# Side-chain swaps in a nanobody directed at an ANTAR domain

A phenylalanine stood out from the helical face of the target, an ANTAR domain-containing protein from Actinomycetes, and both the framework and CDR3 of the starting nanobody gathered around its ring. All structures and outcomes described here were computed from models of the interface, and none was measured.

Target sequence: MLPGFHNGGAPEVHQAAGILFARLAIPVDDALARLRAHAFSHQRAITDVARDVITGHLHLPQDTA

Starting nanobody: QVQLVESGGGLVQAGGSLRLSCAASGFTLGDYLTAWFRRAPGKEREFVAYILSGSGATEYTDSVKGRFTISRDHAKNTVSLQMNSLRPEDTAVYYCAKVVVRGGKFREYWGQGTRVTVSA

Computed backbone of the complex, before any changes:
């Protein structure tokens, strides 16, 4: 299951990263890192995290303020 | 060669309209999202709107909802931003960006920007 996530990821992961790139005005590599960190810390599949970002059920803010 | 070129900027009175276009070359496949950003004088670049490839789902920053519409034309490989009811605070350089996978790498590409000035 790892090659798809390491070599560009599933399409929904890329779309979610693109959304974070736009919303947060951060580079796409940083957006990917945030998705991965959230998935890891919450013990969720990254594709489920990505779908929640796409549907608006999850917001990852730019900072802690 | 991958290039994004914005057009359609200019000077307009408050309450007026402009239509911006983002033309892409060298992108035949593989884009995930196209977005518009803007940078007002003395400020950081801010998100305006995006459109997802595939589904066509959109999102807008709150200050432009109901006034701006993002759309795409697959045949012309362009993304447009229709800006209505313009206000002086919309004055900025507007940039398009695309998020793609190219050569196995996930990348964003930016245009050079088009200036929009809205006079009172």

Residues are numbered sequentially along each chain, without an antibody numbering scheme. The target's phenylalanine, Phe21, lay near His14, Gln15, Gly18, Ile19, Ala22 and Arg23, with Val28, Asp29 and Leu32 following a short loop. Each round applied a swap to the parent sequence, meaning the best nanobody at that point.

## Round 1: E108M

E108M made predicted binding weaker, and the parent sequence was retained. In the binder's CDR3, Glu108 had rested against target Phe21 and Val28 and formed a hydrogen bond to the Val28 backbone. Methionine has a similar reach but no carboxylate, so loss of that bond was a plausible cause, although the variant could not be placed reliably on the target.

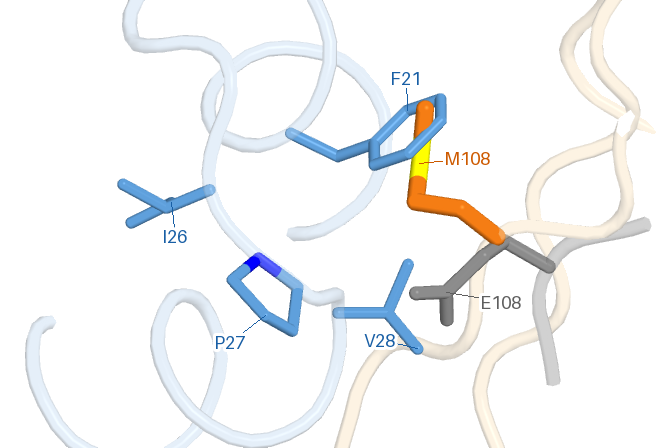
E108M laid onto the parent's pose, with the old side chain in gray, the new one in orange and target Phe21, Ile26, Pro27 and Val28 in blue. Throughout, dashed lines are the polar contacts of just the one model drawn; some don't hold up in repeat predictions, and the text doesn't count them.

## Round 2: E108L

The E108L variant was dropped, as it was predicted to bind the target worse. Its position on the target was also uncertain. With leucine faring as methionine had, a hydrophobic side chain appeared unable to replace the glutamate's polar link to the backbone of target Val28.

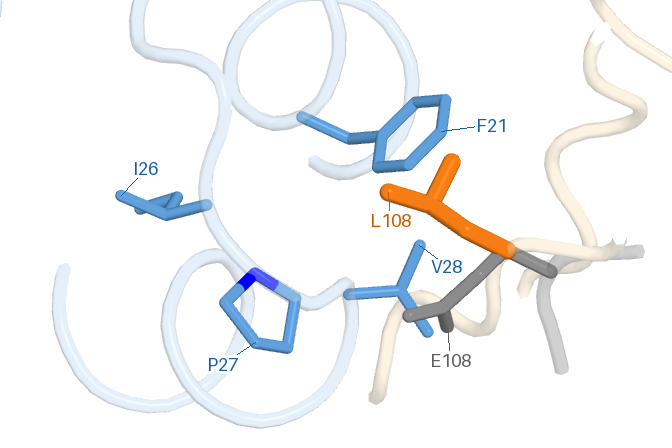
E108L laid onto the parent's pose, beside target Phe21, Ile26, Pro27 and Val28.

## Round 3: F106L

For F106L, the computed verdict was a greatly improved binder, which became the parent sequence. Phe106 in CDR3 had contacted target His14, Ala17, Val28 and Leu32. Leucine kept all of these except Ala17, while binder Glu108 ceased to lean on target Val28. Since the gain came without added contacts, the smaller, more flexible side chain probably fitted this largely hydrophobic patch more comfortably than a rigid ring.

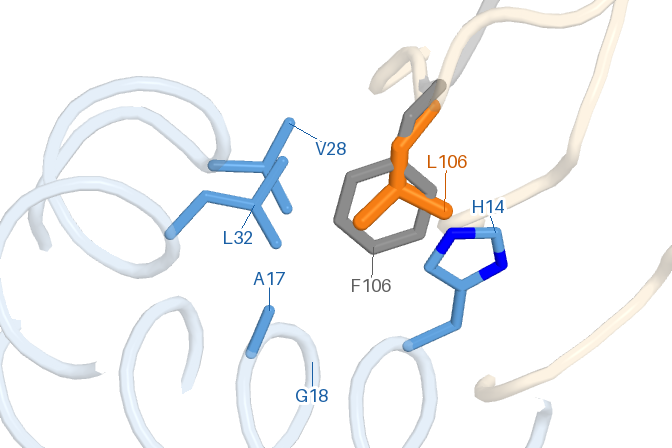
F106L among target His14, Ala17, Gly18, Val28 and Leu32.

## Round 4: G103S

With G103S, predicted binding was essentially unaffected, and the swap was not kept. Neither glycine nor serine at this CDR3 position made lasting contact with the target. The loop seemed to tolerate a small polar side chain without profiting from it.

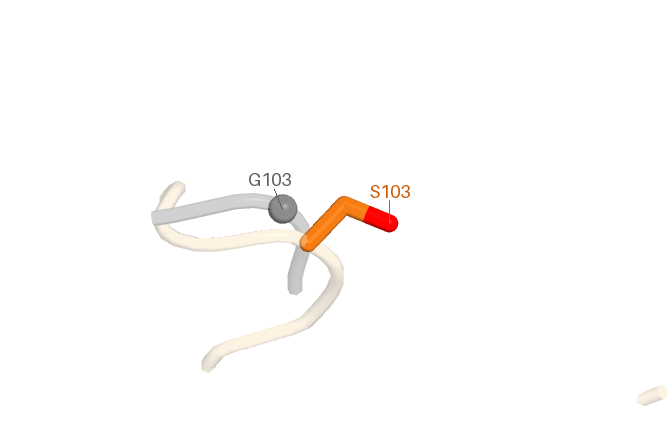
G103S, with no target residue close enough to be drawn.

## Round 5: V100A

V100A made predicted binding stronger and joined F106L in the parent sequence. Neither valine nor alanine at this CDR3 position engaged the target consistently. Elsewhere, however, target Gln15 gained a backbone hydrogen bond with binder Tyr32 and a contact with binder Leu52. Removing the branched side chain may have let the loops settle more closely, which would make the benefit indirect.

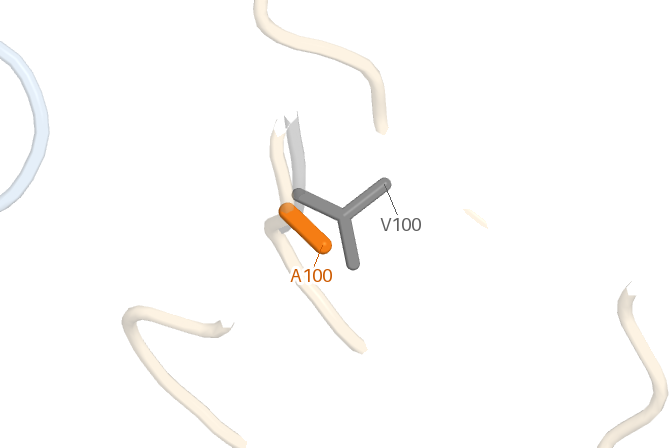
V100A, with no target residue near enough to appear.

## Round 6: L106W

The L106W variant was predicted to bind far worse and was discarded. Tryptophan retained leucine's contacts with target His14, Val28 and Leu32 and reached Ala17, as phenylalanine had, but the backbone hydrogen bond between binder Tyr32 and target Gln15 disappeared. The bulky indole probably crowded the patch and disturbed the neighbouring interface.

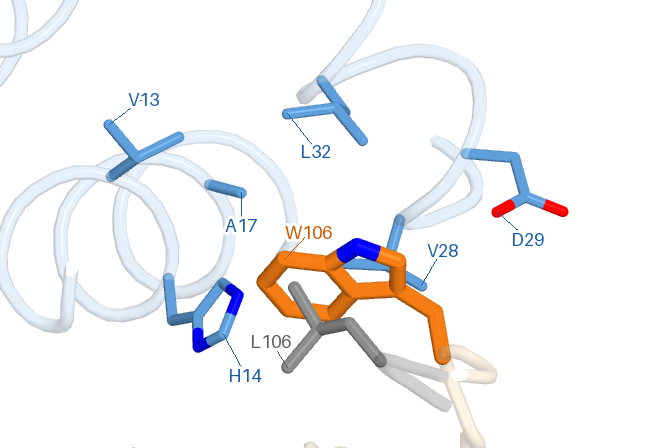
L106W among target Val13, His14, Ala17, Val28, Asp29 and Leu32.

## Round 7: G103S

For G103S, now on the F106L+V100A background, the computed verdict was an equivalent binder, and the parent sequence stood. Serine, like glycine, found no stable partner on the target. Shortening nearby binder residue 100 had apparently given the hydroxyl no new opportunity.

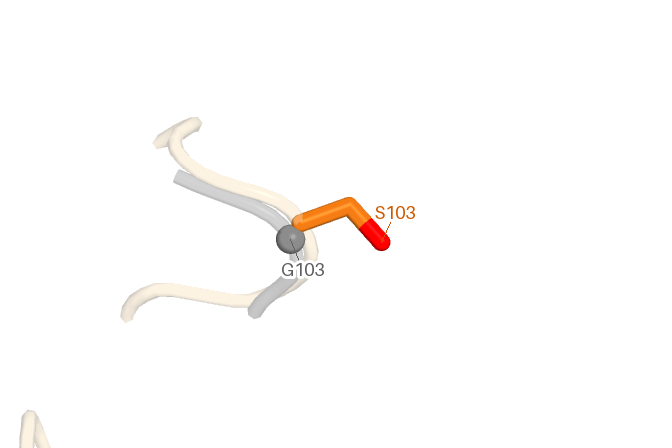
G103S in close-up, with no target residue within drawing range.

## Round 8: K105R

With K105R, modelled binding was about the same, so lysine stayed. Lys105 in CDR3 had only grazed target Asp29, and arginine held no persistent contact. Exchanging one positive charge for another at so marginal a contact seemed to matter little.

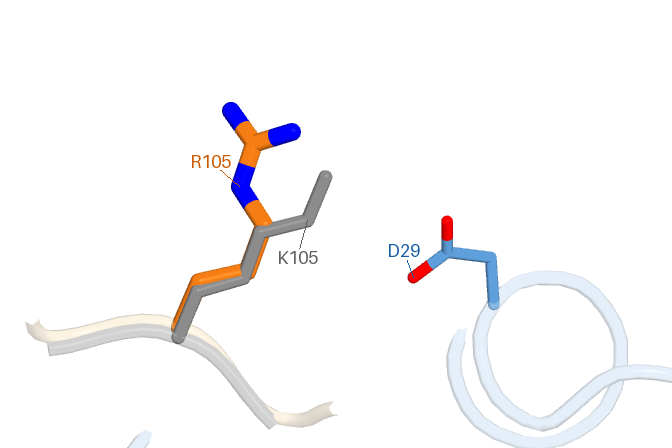
K105R beside target Asp29.

## Round 9: L29S

L29S made predicted binding stronger and was carried forward, giving the parent sequence L29S+V100A+F106L. Neither leucine nor serine at this CDR1 position was in sustained contact with the target, so their contacts did not explain the gain. A small polar residue might have altered how the loop lay, but that remained conjecture.

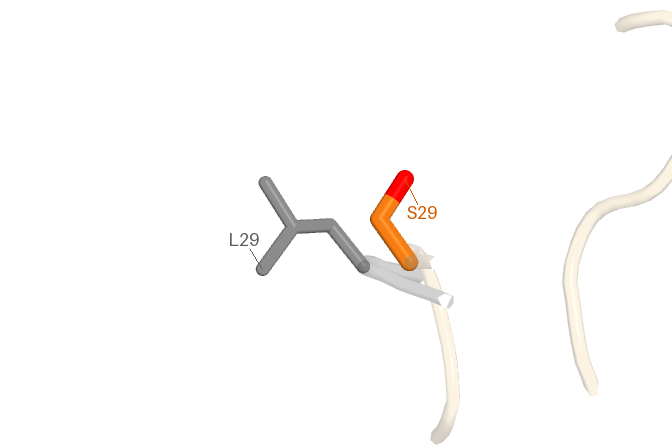
L29S, with no target residue close enough to be shown.

## Round 10: L33V

The L33V variant was expected to bind worse and was dropped. In the parent sequence, Leu33 of CDR1 lay across target Gly18, Ile19 and Ala22, whereas valine reached only Gly18. Binder Val99 gained a contact with target Val28, but binder Lys105 lost the salt bridge that it had by then formed with target Asp29. Glycine and alanine leave a shallow hollow on a helix, and valine was probably too short to cover it.

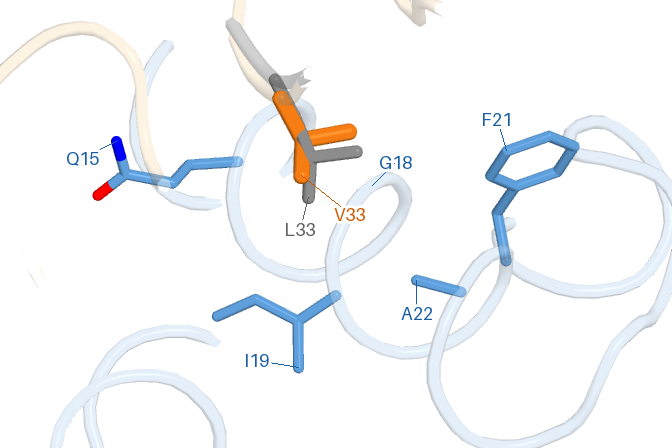
L33V facing target Gln15, Gly18, Ile19, Phe21 and Ala22.

## Round 11: K105R

For K105R on the background containing L29S, the prediction was again an equivalent binder, and the swap was not adopted. This time arginine gave up a salt bridge to target Asp29, while binder Val99 and Glu108 both came into contact with target Val28. Either the new packing offset the loss, or the bridge contributed little, as is common for ion pairs exposed to water.

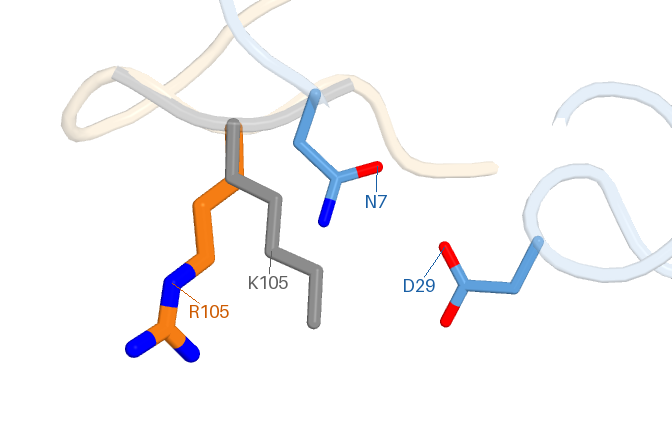
K105R near target Asn7 and Asp29.

## Round 12: L52F

With L52F, predicted binding suffered severely, and leucine was retained. Phenylalanine at this CDR2 position met the same target residues, Gln15 and Ile19. However, binder Tyr32 lost its backbone hydrogen bond with Gln15, and binder Leu33 lost contact with Ile19. The larger ring appeared to be accommodated at the expense of CDR1.

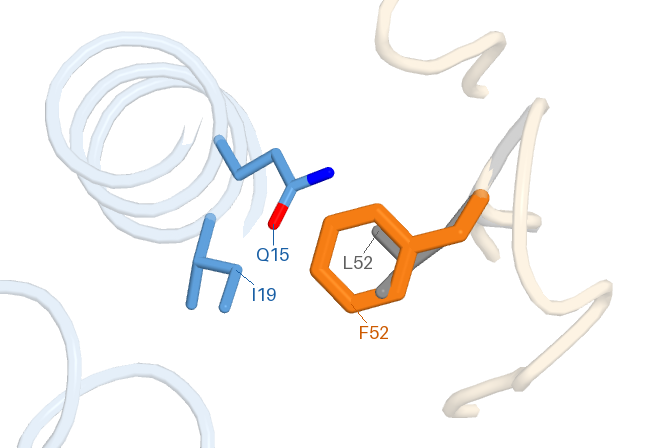
L52F beside target Gln15 and Ile19.

## Round 13: L33N

L33N made predicted binding much weaker and was rejected. Leucine had covered target Gly18, Ile19 and Ala22, but the variant gave no dependable arrangement of the complex from which to read new contacts. Asparagine is close to leucine in size, which suggested that its polar amide was poorly suited to this nonpolar surface.

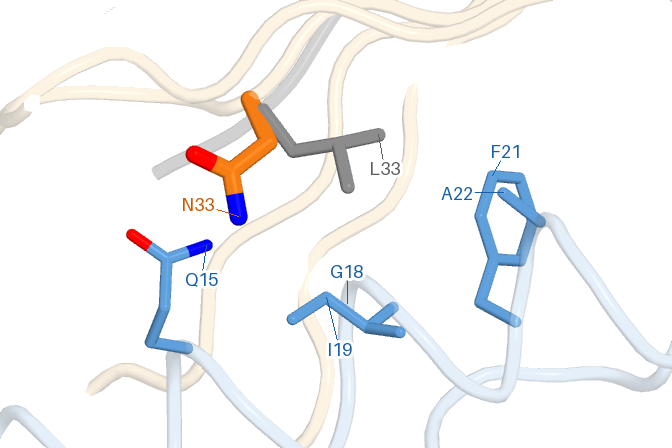
L33N laid onto the parent's pose, facing target Gln15, Gly18, Ile19, Phe21 and Ala22.

## Round 14: L52Q

The L52Q variant brought no clear gain or loss in predicted binding, and the parent sequence was unchanged. Glutamine lay against target Gln15 and Ile19, as leucine had. Taken with L52F, this implied that binder position 52 was more sensitive to bulk and shape than to polarity.

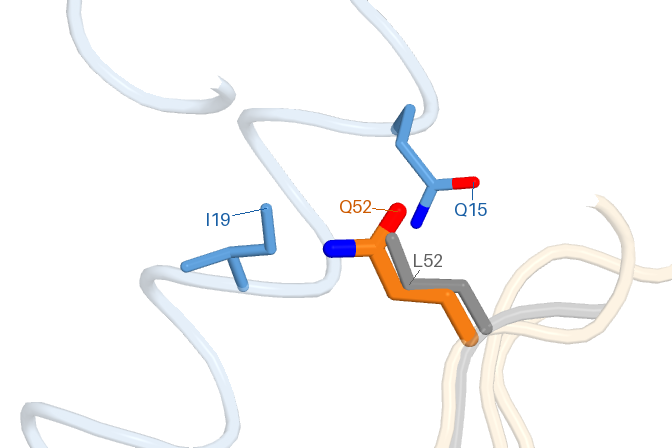
L52Q beside target Gln15 and Ile19.

## Round 15: Y50L

For Y50L, the computed verdict was an impaired binder, so tyrosine stayed. Tyr50 in CDR2 had spanned target Ile19 and Ala22, whereas leucine touched only Ala22. Binder Val99 and Glu108 gained contacts with target Val28, but these apparently did not make up for the reduced cover over Ile19.

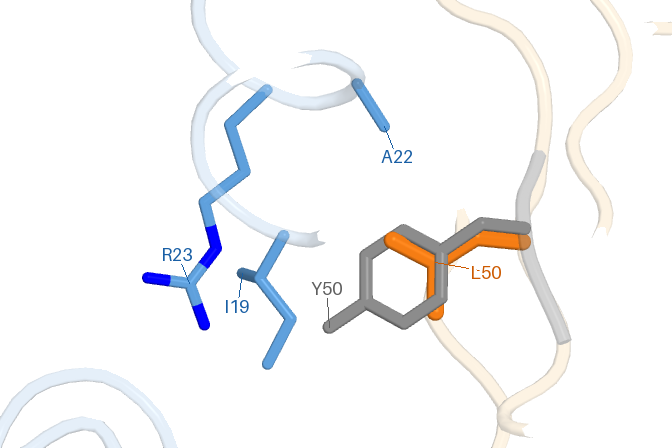
Y50L near target Ile19, Ala22 and Arg23.

## Round 16: L106F

With L106F, which restored the starting residue, modelled binding suffered greatly, and the swap was discarded. Leucine had nestled among target His14, Val28 and Leu32, but with phenylalanine the nanobody shifted and the ring had no stable partner. Binder Phe47 parted from target Arg23, and the salt bridge from binder Lys105 to target Asp29 broke. This strengthened the inference that an aromatic ring fitted poorly here.

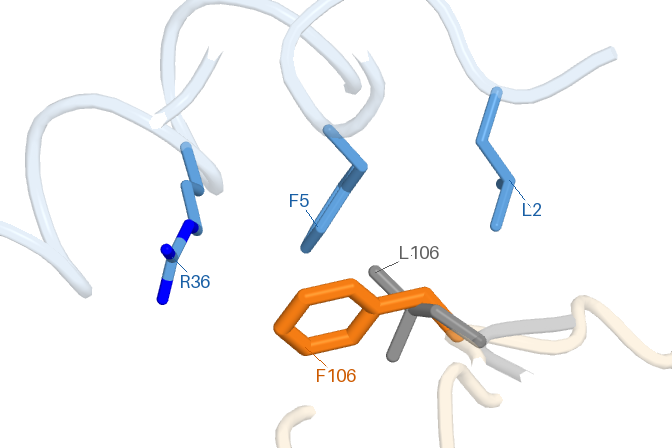
L106F with the parent laid onto the variant's pose, showing target Leu2, Phe5 and Arg36.

## Round 17: Y50D

Y50D made no appreciable difference to predicted binding and was not carried forward. Like leucine, aspartate kept the contact with target Ala22 and lost that with Ile19, but it also formed a salt bridge with target Arg23, which lost its bridge to binder Glu59. The new pairing may have been favorable enough to offset the missing ring, an option that leucine lacked.

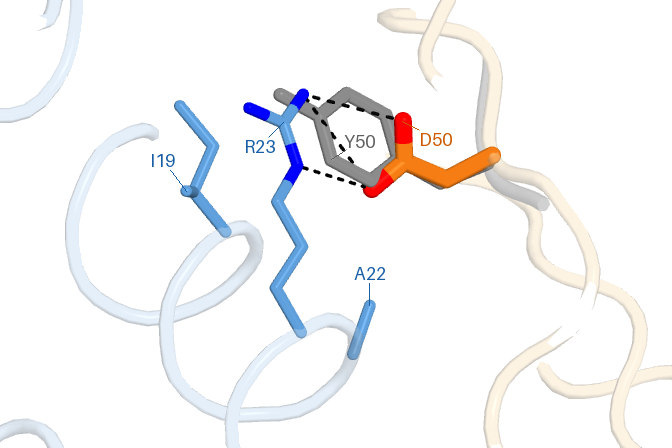
Y50D near target Ile19, Ala22 and Arg23.

## Round 18: Y32H

The Y32H variant was predicted to bind worse and was set aside. Histidine in CDR1 preserved tyrosine's packing against target Pro11, His14 and Gln15, but lost both the hydrogen bond to His14 and the backbone hydrogen bond with Gln15. The shorter side chain probably could not reproduce that geometry, and a new contact between binder Val101 and target His14 did not appear to compensate.

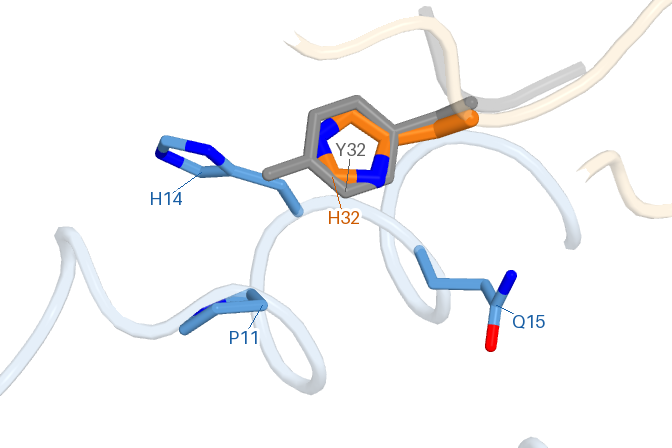
Y32H beside target Pro11, His14 and Gln15.

## Round 19: L33A

For L33A, the predicted verdict was an impaired binder, and leucine remained. Alanine, like valine, touched target Gly18 but fell short of Ile19 and Ala22, and binder Tyr32 lost its backbone hydrogen bond with target Gln15. Both small nonpolar residues cost less than asparagine, suggesting that this surface tolerated incomplete cover better than a polar group.

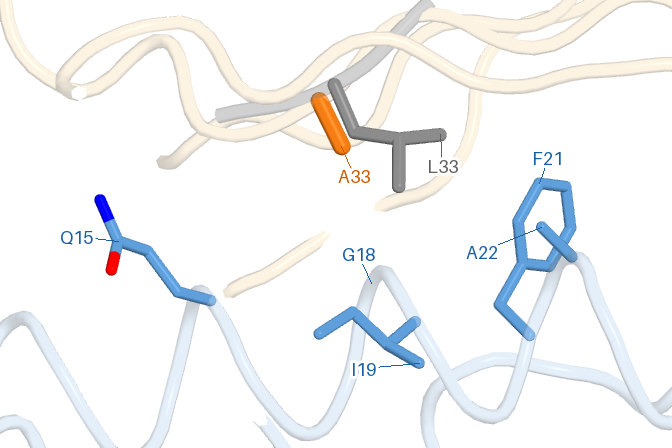
L33A facing target Gln15, Gly18, Ile19, Phe21 and Ala22.

## The L29S+V100A+F106L design

The best design of the series was L29S+V100A+F106L. It was predicted to bind far better than the starting nanobody, and its interface was modelled with confidence.

Final sequence: QVQLVESGGGLVQAGGSLRLSCAASGFTSGDYLTAWFRRAPGKEREFVAYILSGSGATEYTDSVKGRFTISRDHAKNTVSLQMNSLRPEDTAVYYCAKVAVRGGKLREYWGQGTRVTVSA

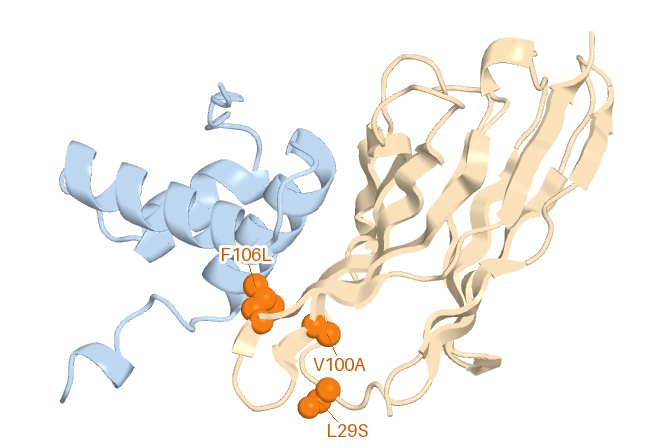
The whole final complex, with the target in pale blue, the binder in pale orange and the side chains of L29S+V100A+F106L as orange spheres.

## What the predictions favored against this target

The modelled interface centred on target Phe21, which was surrounded by binder Phe37, Ala97, Val99, Glu108 and Trp110, while binder Phe47 covered target Ala22 and Arg23. Of these binder positions only 108 was varied, and there the predictions favored glutamate, with its hydrogen bond to the target's Val28 backbone, over methionine or leucine.

Elsewhere they favored leucine at binder position 106 against target His14, Val28 and Leu32, leucine at 33 across target Gly18, Ile19 and Ala22, and tyrosine at 32 for hydrogen bonding with target His14 and Gln15. Binder position 50 accepted either a tyrosine reaching target Ile19 or an aspartate pairing with target Arg23, and position 52 accepted leucine or glutamine. Away from direct contact, the smaller Ser29 and Ala100 were preferred in the binder, whereas the conservative swaps at 103 and 105 made little difference.

The predictions weighed most heavily against aromatic bulk at binder positions 106 and 52 and a polar amide at 33, and less heavily against shortening residue 33, histidine at 32 or leucine at 50. Overall, they favored side chains sized to the target's helical surface, with the hydrogen bonds of binder Tyr32 and Glu108 left intact.